Nanobody design against a DUF507 family protein

The target is a DUF507 family protein from Syntrophobacteraceae, possibly a single domain of it. The site combines an extended stretch near the N terminus, neighbouring loops, and helical surfaces that mix charged side chains with leucines. The binder is a 122-residue nanobody (VHH).

Target sequence: MSRWMQIDIRLLPVYGPGGLRKVFPKIAAFLKERGYQRSLEQEPSLYHLVEVLERVRKDPNVPSPEKGDLEAAGFDRLVAVRDEARLHLLARRLNELDRSLYVLEDLFQDLERDLN

Starting nanobody: QVQLQESGGGLVQAGGSLRLSCAVSGSSLEELDIDWYRQAPGKQRELVASLFISGRAYYADSVKGRFTITRDNAKNTVYLQMNSLKPEDTAVYYCHAFLYIDPFSVDGPRYWGQGTQVTVSS

A model of the two together, with the target as the first chain:
């Protein structure tokens, strides 16, 4: 392990001029209405957006029916793929990580379509 | 700064059990992915178990069904329960954490404990 250096792998989003709110308006509204506006303003990668949504699911101040909407739209699949991507990163399987990120993008489109 | 301190290692007979602890300071467990690695003499360090922030766990095939990773958020501590120990489980066990501090990083910063020795006699 390097004494003075650490590798940092970064996922930089390219959502376009309207940002995350334009690409995923239902997800953005979902987060804003539940007090997560600051997390939206950070314009996180989709990988980190799974982590933000997981915080909503664990948030005791968010009512259970609202957490249920996220689950009904298939959020568990997104969590599973994020965890798989994390495992590939830990094993330095960068090609497999990259493939998981494409799967994650597809699943976010499904979540956006199915979220009320 | 995040610091990790392992404890609970020792000498145990084959078939026995040990529980390792990883005490975390400088951050909440809710901000970390926590992993256990091990390294036997002359071998490369290998991933043993991971506990993701989702609460889901991963186990290496060699330990699945025998080892359990858990967390206690109130004590800011992660545990590795090791049952049905075999001589091949003999290694130094390391706690490892990934702390993400921005919405873009997926591989930094990372922290390691100093390790705790586990020795399983036949």
């Amino acid at each position: 392990m390097s004494r003075w250096m650490q590798i940092d792998i970064r996922l930089l989003p390219v959502y376009g001029p309207g940002g995350l709110r334009k690409v995923f308006p239902k997800i953005a509204a979902f987060l804003k209405e539940r007090g997560y506006q600051r997390s939206l303003e950070q314009e996180p990668s989709l990988y980190h957006l799974v982590e933000v949504l997981e915080r909503v699911r664990k948030d005791p101040n968010v009512p259970s029916p609202e957490k249920g909407d996220l689950e009904a739209a298939g959020f568990d699949r997104l969590v599973a793929v994020r965890d798989e991507a994390r495992l590939h990163l830990l094993a330095r399987r960068l090609n497999e990580l990259d493939r998981s990120l494409y799967v994650l993008e597809d699943l976010f489109q499904d979540l956006e379509r199915d979220l009320n | 700064q995040v610091q990790l301190q392992e404890s609970g290692g020792g000498l145990v007979q084959a078939g026995g059990s040990l529980r390792l602890s990883c005490a975390v300071s400088g951050s909440s467990l809710e901000e970390l992915d926590i992993d256990w690695y091990r390294q036997a003499p002359g071998k490369q360090r290998e991933l043993v178990a991971s506990l993701f922030i989702s609460g889901r766990a991963y186990y290496a095939d060699s330990v699945k069904g025998r080892f359990t990773i858990t967390r206690d958020n109130a004590k800011n501590t992660v545990y590795l329960q090791m049952n049905s120990l075999k001589p091949e489980d003999t290694a130094v066990y390391y706690c490892h954490a990934f702390l993400y501090i921005d919405p873009f990083s997926v591989d930094g910063p990372r922290y390691w404990g100093q390790g705790t020795q586990v020795t399983v006699s036949s």

All structures here are predicted, and each outcome rests on an interface score computed from them, not on a measurement. Numbering is sequential along each chain and follows no antibody scheme.

At the start, the binder's CDR3 runs along target residues Gln6 to Pro13 and reaches Gln42 to His48, while CDR1 and CDR2 face the target helix carrying Asp83, Arg86 and Leu87. Substitutions are always in the binder. Each trial is built on and compared with the reference, the best design so far, which is initially the starting nanobody.

Trial 1 makes F52K in CDR2, and the result is far inferior by the score. Phe52 lies against the target's Asp83 and Arg86, whereas the lysine variant cannot be placed on the target with confidence. Lysine might pair with Asp83, but it removes a flat packing surface and brings positive charge close to Arg86, either of which could explain the loss.

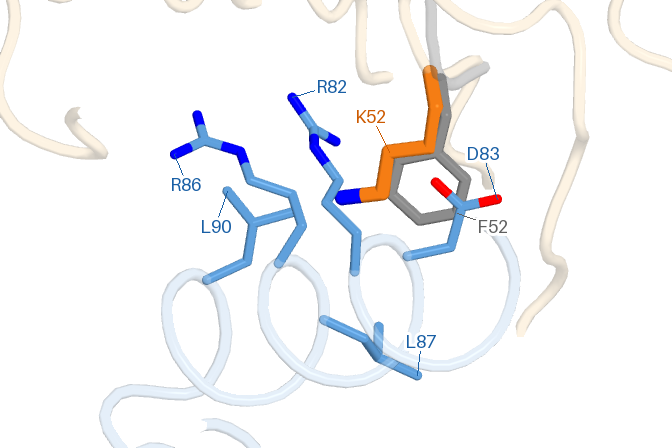
F52K overlaid on the reference pose near target Asp83, Arg86 and Leu87, with the old side chain gray, the new one orange and target residues blue. Dashes in these pictures mark polar contacts in a single prediction; some don't hold up in repeat predictions, and the text doesn't count them.

Trial 2, D33T in CDR1, is inferior by the score. Asp33 forms a salt bridge with the target's Arg86, and with threonine the predicted binding mode becomes uncertain. Threonine is similar in size but neutral, which suggests that the charge matters here.

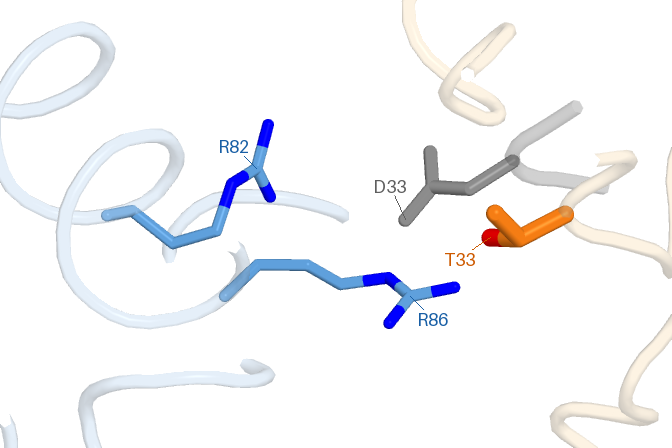
D33T beside target Arg82 and Arg86.

Trial 3 combines F104Y, D107Y and R110P in CDR3 and is superior by the score, becoming the reference. Tyr104 keeps the phenylalanine's backbone hydrogen bond with target Leu11 and its packing on Leu12 and Pro13. It also reaches Pro44 and hydrogen bonds to the backbone of Gln42 and Glu43, presumably through its new hydroxyl.

Tyr107 trades the aspartate's salt bridge with target Arg92 for a hydrogen bond, packs against Ile7, Ile9 and Leu89, and pairs its backbone with that of Ile9. Pro110 gives up the arginine's hydrogen bond to target Gln6 and makes no lasting contact. This trial alone cannot apportion the gain.

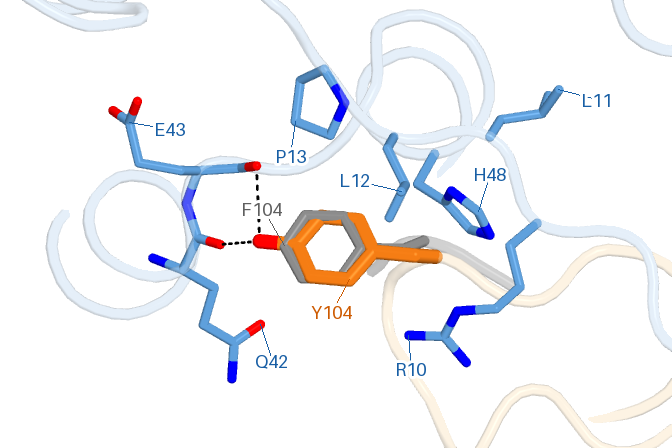
F104Y among target Leu11, Leu12, Pro13, Gln42 and Glu43.

In trial 4, F52L, Y104L and Y107V together prove far inferior by the score. No reliable complex is predicted. The outgoing rings cover the target's Asp83, Arg86 and Leu87 (Phe52), Leu12, Pro13 and Pro44 (Tyr104), and Ile7, Ile9 and Leu89 (Tyr107). The smaller replacements probably cover less and lack the tyrosine hydroxyls, though none can be blamed individually.

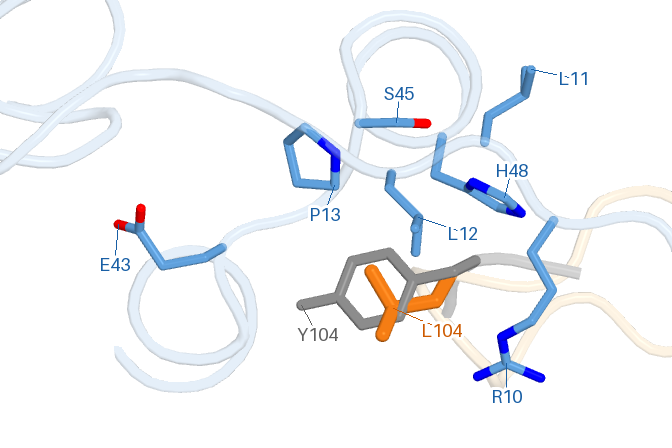
Y104L near target Leu11, Leu12, Pro13 and Glu43.

Trial 5 introduces R56L, Y100D and V106T, and the score rates it far inferior. The variant has no dependable placement. Arg56 and Tyr100 only graze the target in the reference, but Val106 nestles among target Ile9, Leu11, Tyr47 and Leu89. Threonine would put a hydroxyl in that hydrophobic pocket, a plausible cost that cannot be separated from the other two changes.

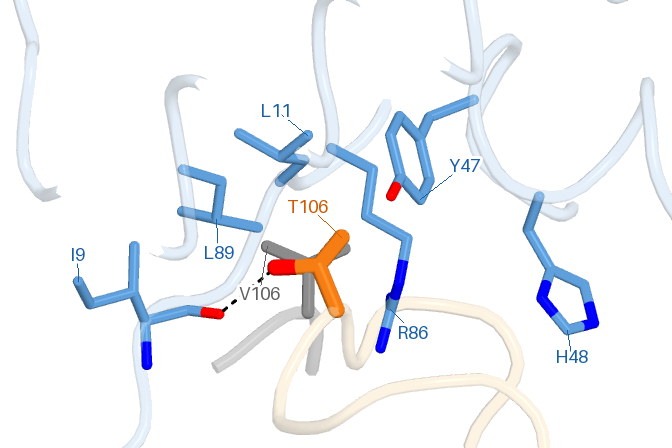
V106T surrounded by target Ile9, Leu11, Tyr47 and Leu89.

Trial 6, P110R, restores the starting residue and is superior by the score, so it is carried forward. Where proline has no lasting contact, arginine lies against target Gln6, hydrogen bonds to it through the main chain, and bonds to the backbone of Ile7. These contacts appear to outweigh the like charge of the target's nearby Arg92 and the loss of Tyr107's backbone bond with Ile9. The gain in trial 3 therefore seems to belong to one or both tyrosines.

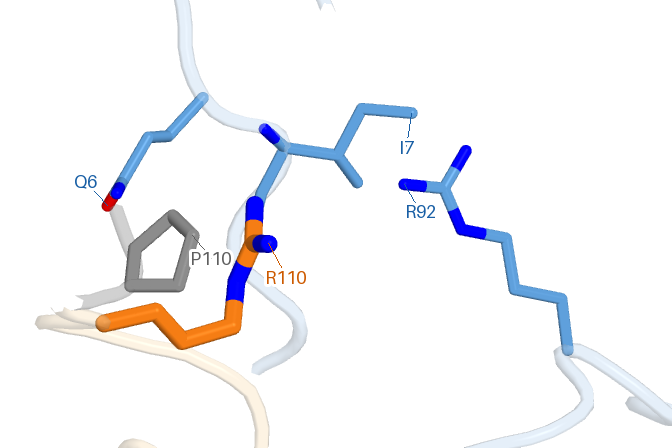
P110R beside target Gln6, Ile7 and Arg92.

With D102Q, trial 7 comes out far inferior by the score. Asp102 in CDR3 forms a salt bridge with target Arg10 and a backbone hydrogen bond to His48, while the glutamine variant finds no convincing pose. Glutamine is longer and neutral, so losing the charge pair is a likely part of the cause.

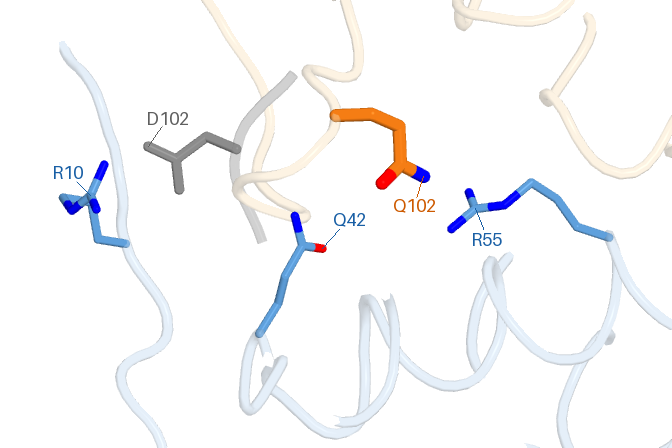
D102Q overlaid on the reference pose, with target Arg10, Gln42 and Arg55.

Trial 8 pairs Y100L with Y107M, is superior by the score and becomes the reference. Leu100 still packs on target Glu51, gives up the tyrosine's hydrogen bonds to Arg82 and Arg86, and gains a backbone bond to Arg55. Met107 stays against target Asp8, Ile9 and Leu89 but loses the tyrosine's contacts with Ile7 and Arg92. Flexible methionine may suit this largely hydrophobic patch, but the contacts do not clearly explain the gain, and neither change is tested alone.

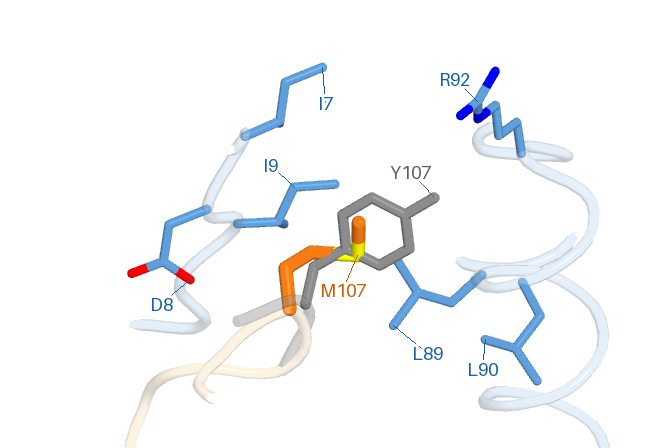
Y107M near target Asp8, Ile9, Leu89 and Arg92.

Trial 9 makes D102G, which is inferior by the score. The complex still forms in the prediction, but glycine holds neither target Arg10 nor His48. Both neutral replacements at this position do worse, pointing to the salt bridge. Why glycine costs less than glutamine is not evident from the contacts.

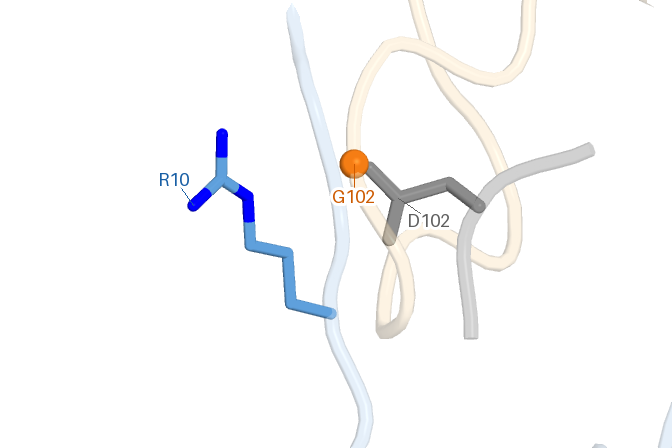
D102G opposite target Arg10.

In trial 10, D33E is superior by the score and is kept in the new reference. By now Asp33 bridges to both target Arg82 and Arg86, and glutamate retains both bridges despite approaching the like-charged Asp83. Elsewhere, binder Leu47 regains contact with target Leu90, and the backbones of Met107 and Gly108 bond to target Asp8. The extra methylene may let the charges pair while the rest of the nanobody settles more comfortably.

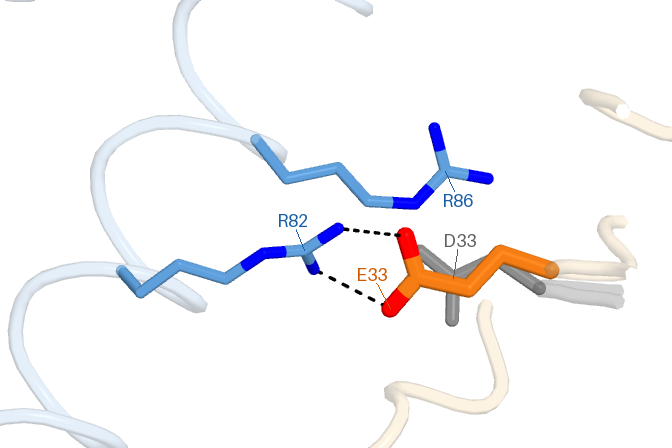
D33E facing target Arg82 and Arg86.

Trial 11 applies S54G, Y104F and R110S, giving a design far inferior by the score. Gly54 loses the serine's hydrogen bond to target Asp83. Phe104 still contacts target Leu11, Leu12 and Pro13 but lets go of Gln42, Glu43 and Pro44. Ser110 keeps the backbone bond to target Gln6 without the arginine's packing. The result fits a role for the Tyr104 hydroxyl, although all three losses may contribute.

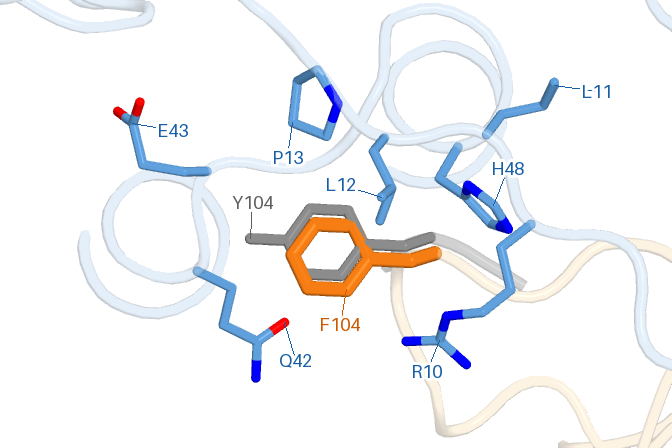
Y104F with target Leu12, Pro13, Gln42 and Glu43.

For trial 12, the substitutions are E33A, S54R and M107D, and the score is far inferior. The nanobody cannot be positioned reliably. Alanine removes the charge that pairs with target Arg82 and Arg86, and arginine puts bulk where Ser54 bonds to target Asp83. Aspartate replaces methionine's packing surface near target Ile9 and Leu89, yet the starting design tolerates it, so it is unlikely to explain the result alone.

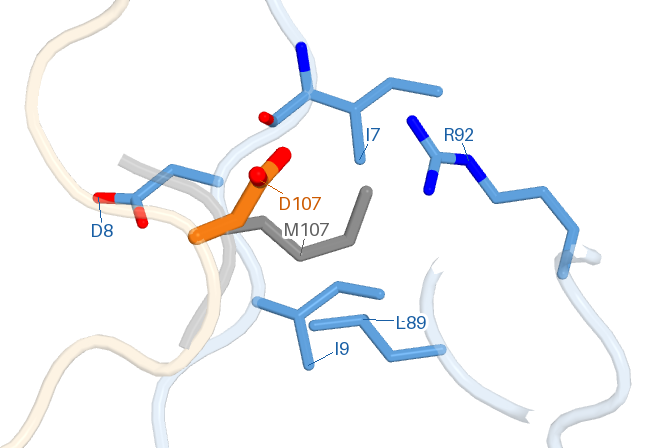
M107D near target Asp8, Ile9, Leu89 and Arg92.

Trial 13, with F52Y, S105E and R110Y, is about level by the score, and the reference stays. Tyr52 keeps packing on target Arg86 and hydrogen bonds to Asp83, touching Glu51 in place of Leu87. Glu105 loses the serine's hydrogen bond to target Asp8 and sets a like charge beside it. Tyr110 keeps its hold on target Gln6, adds Met1 and removes the positive charge near Arg92. Gains and losses may cancel, so no single change is shown to be neutral.

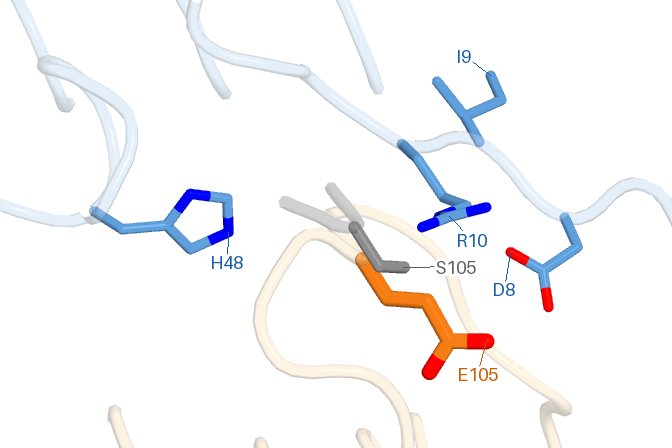
S105E beside target Asp8, Arg10 and His48.

Trial 14 makes E33A alone and is far inferior by the score. Both salt bridges disappear, alanine only brushes target Arg86, and the CDR2 contacts rearrange, with binder Ile53 losing target Glu51 and Lys58. Together with D33T and D33E, this indicates that position 33 needs a negative charge. It could also account for much of the loss in trial 12.

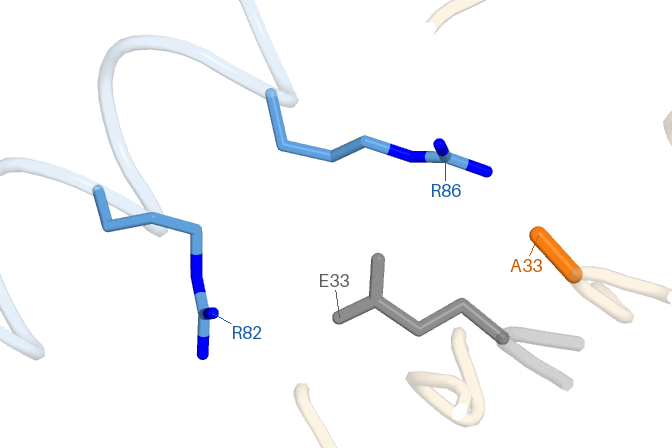
E33A opposite target Arg82 and Arg86.

Trial 15 couples E33A with V106P and ranks far inferior by the score. E33A alone still yields a defined complex, but this pair does not, suggesting further harm from proline. Val106 fills its pocket and forms a backbone hydrogen bond with target Ile9. Proline lacks an amide hydrogen and constrains the chain, which could disrupt both.

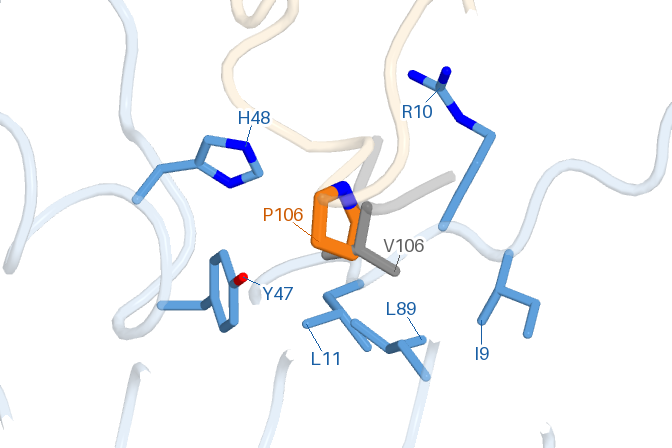
V106P among target Ile9, Leu11, Tyr47 and Leu89.

E33A, Y104L and V106P make up trial 16, which is far inferior by the score. The placement is again uncertain. Leucine lacks the ring and hydroxyl with which Tyr104 spans target Pro13 and Glu43, but the other two substitutions already lose the pose, so little is learned about it.

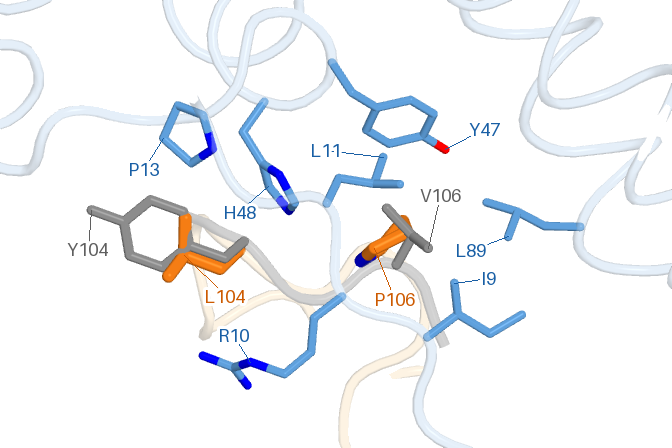
Y104L and V106P along target Ile9 to Pro13, with Tyr47 and Leu89.

Trial 17 combines E33Y, F98K and Y104R, and by the score it is far inferior. No trustworthy pose emerges. The acid facing target Arg82 and Arg86 is gone, and lysine puts positive charge where Phe98 packs on target Arg86 and Leu90. Arginine also replaces the ring lying against the target's prolines. Each is a plausible liability, and their shares are unknown.

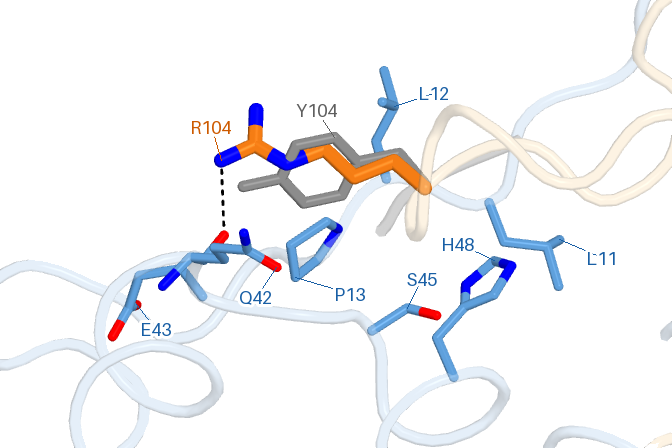
Y104R near target Leu12, Pro13, Gln42 and Glu43.

The best design overall is the reference from trial 10, which differs from the start by D33E, Y100L, F104Y and D107M. It is far superior to the start by the score, and its interface is predicted with confidence.

Final nanobody: QVQLQESGGGLVQAGGSLRLSCAVSGSSLEELEIDWYRQAPGKQRELVASLFISGRAYYADSVKGRFTITRDNAKNTVYLQMNSLKPEDTAVYYCHAFLLIDPYSVMGPRYWGQGTQVTVSS

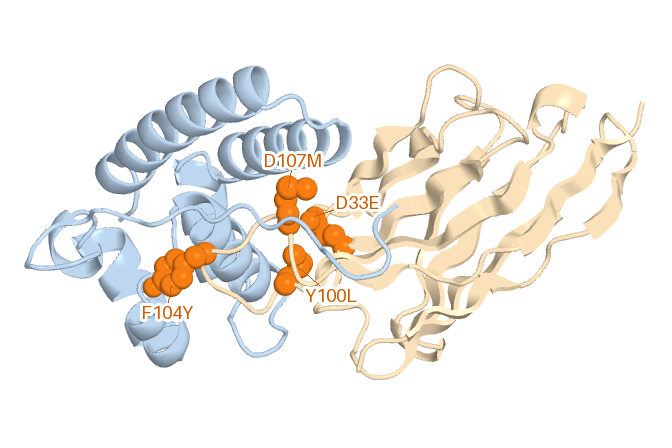
The final complex, with the target pale blue, the binder pale orange and side chains that differ from the start as orange spheres.

The predictions favor a binder that meets this target's arginines with acids: glutamate at position 33 for Arg82 and Arg86, and aspartate at 102 for Arg10. They also favor an aromatic ring at 52 against target Asp83 and Arg86, and arginine over proline at 110 beside Gln6. Single substitutions support each of these preferences.

On the less direct evidence of combined changes, the predictions favor a CDR3 that hydrogen bonds along the target's N-terminal backbone. Tyr104 links target Pro13 to the Gln42 to Pro44 loop, Val106 fills the pocket formed by Ile9, Leu11, Tyr47 and Leu89, and Met107, introduced with Leu100, covers Ile9 and Leu89. Predicted binding suffers most clearly from neutral residues at 33 or 102 and lysine at 52. Proline or threonine at 106 and non-aromatic residues at 104 are also best avoided, although they appear only alongside other changes.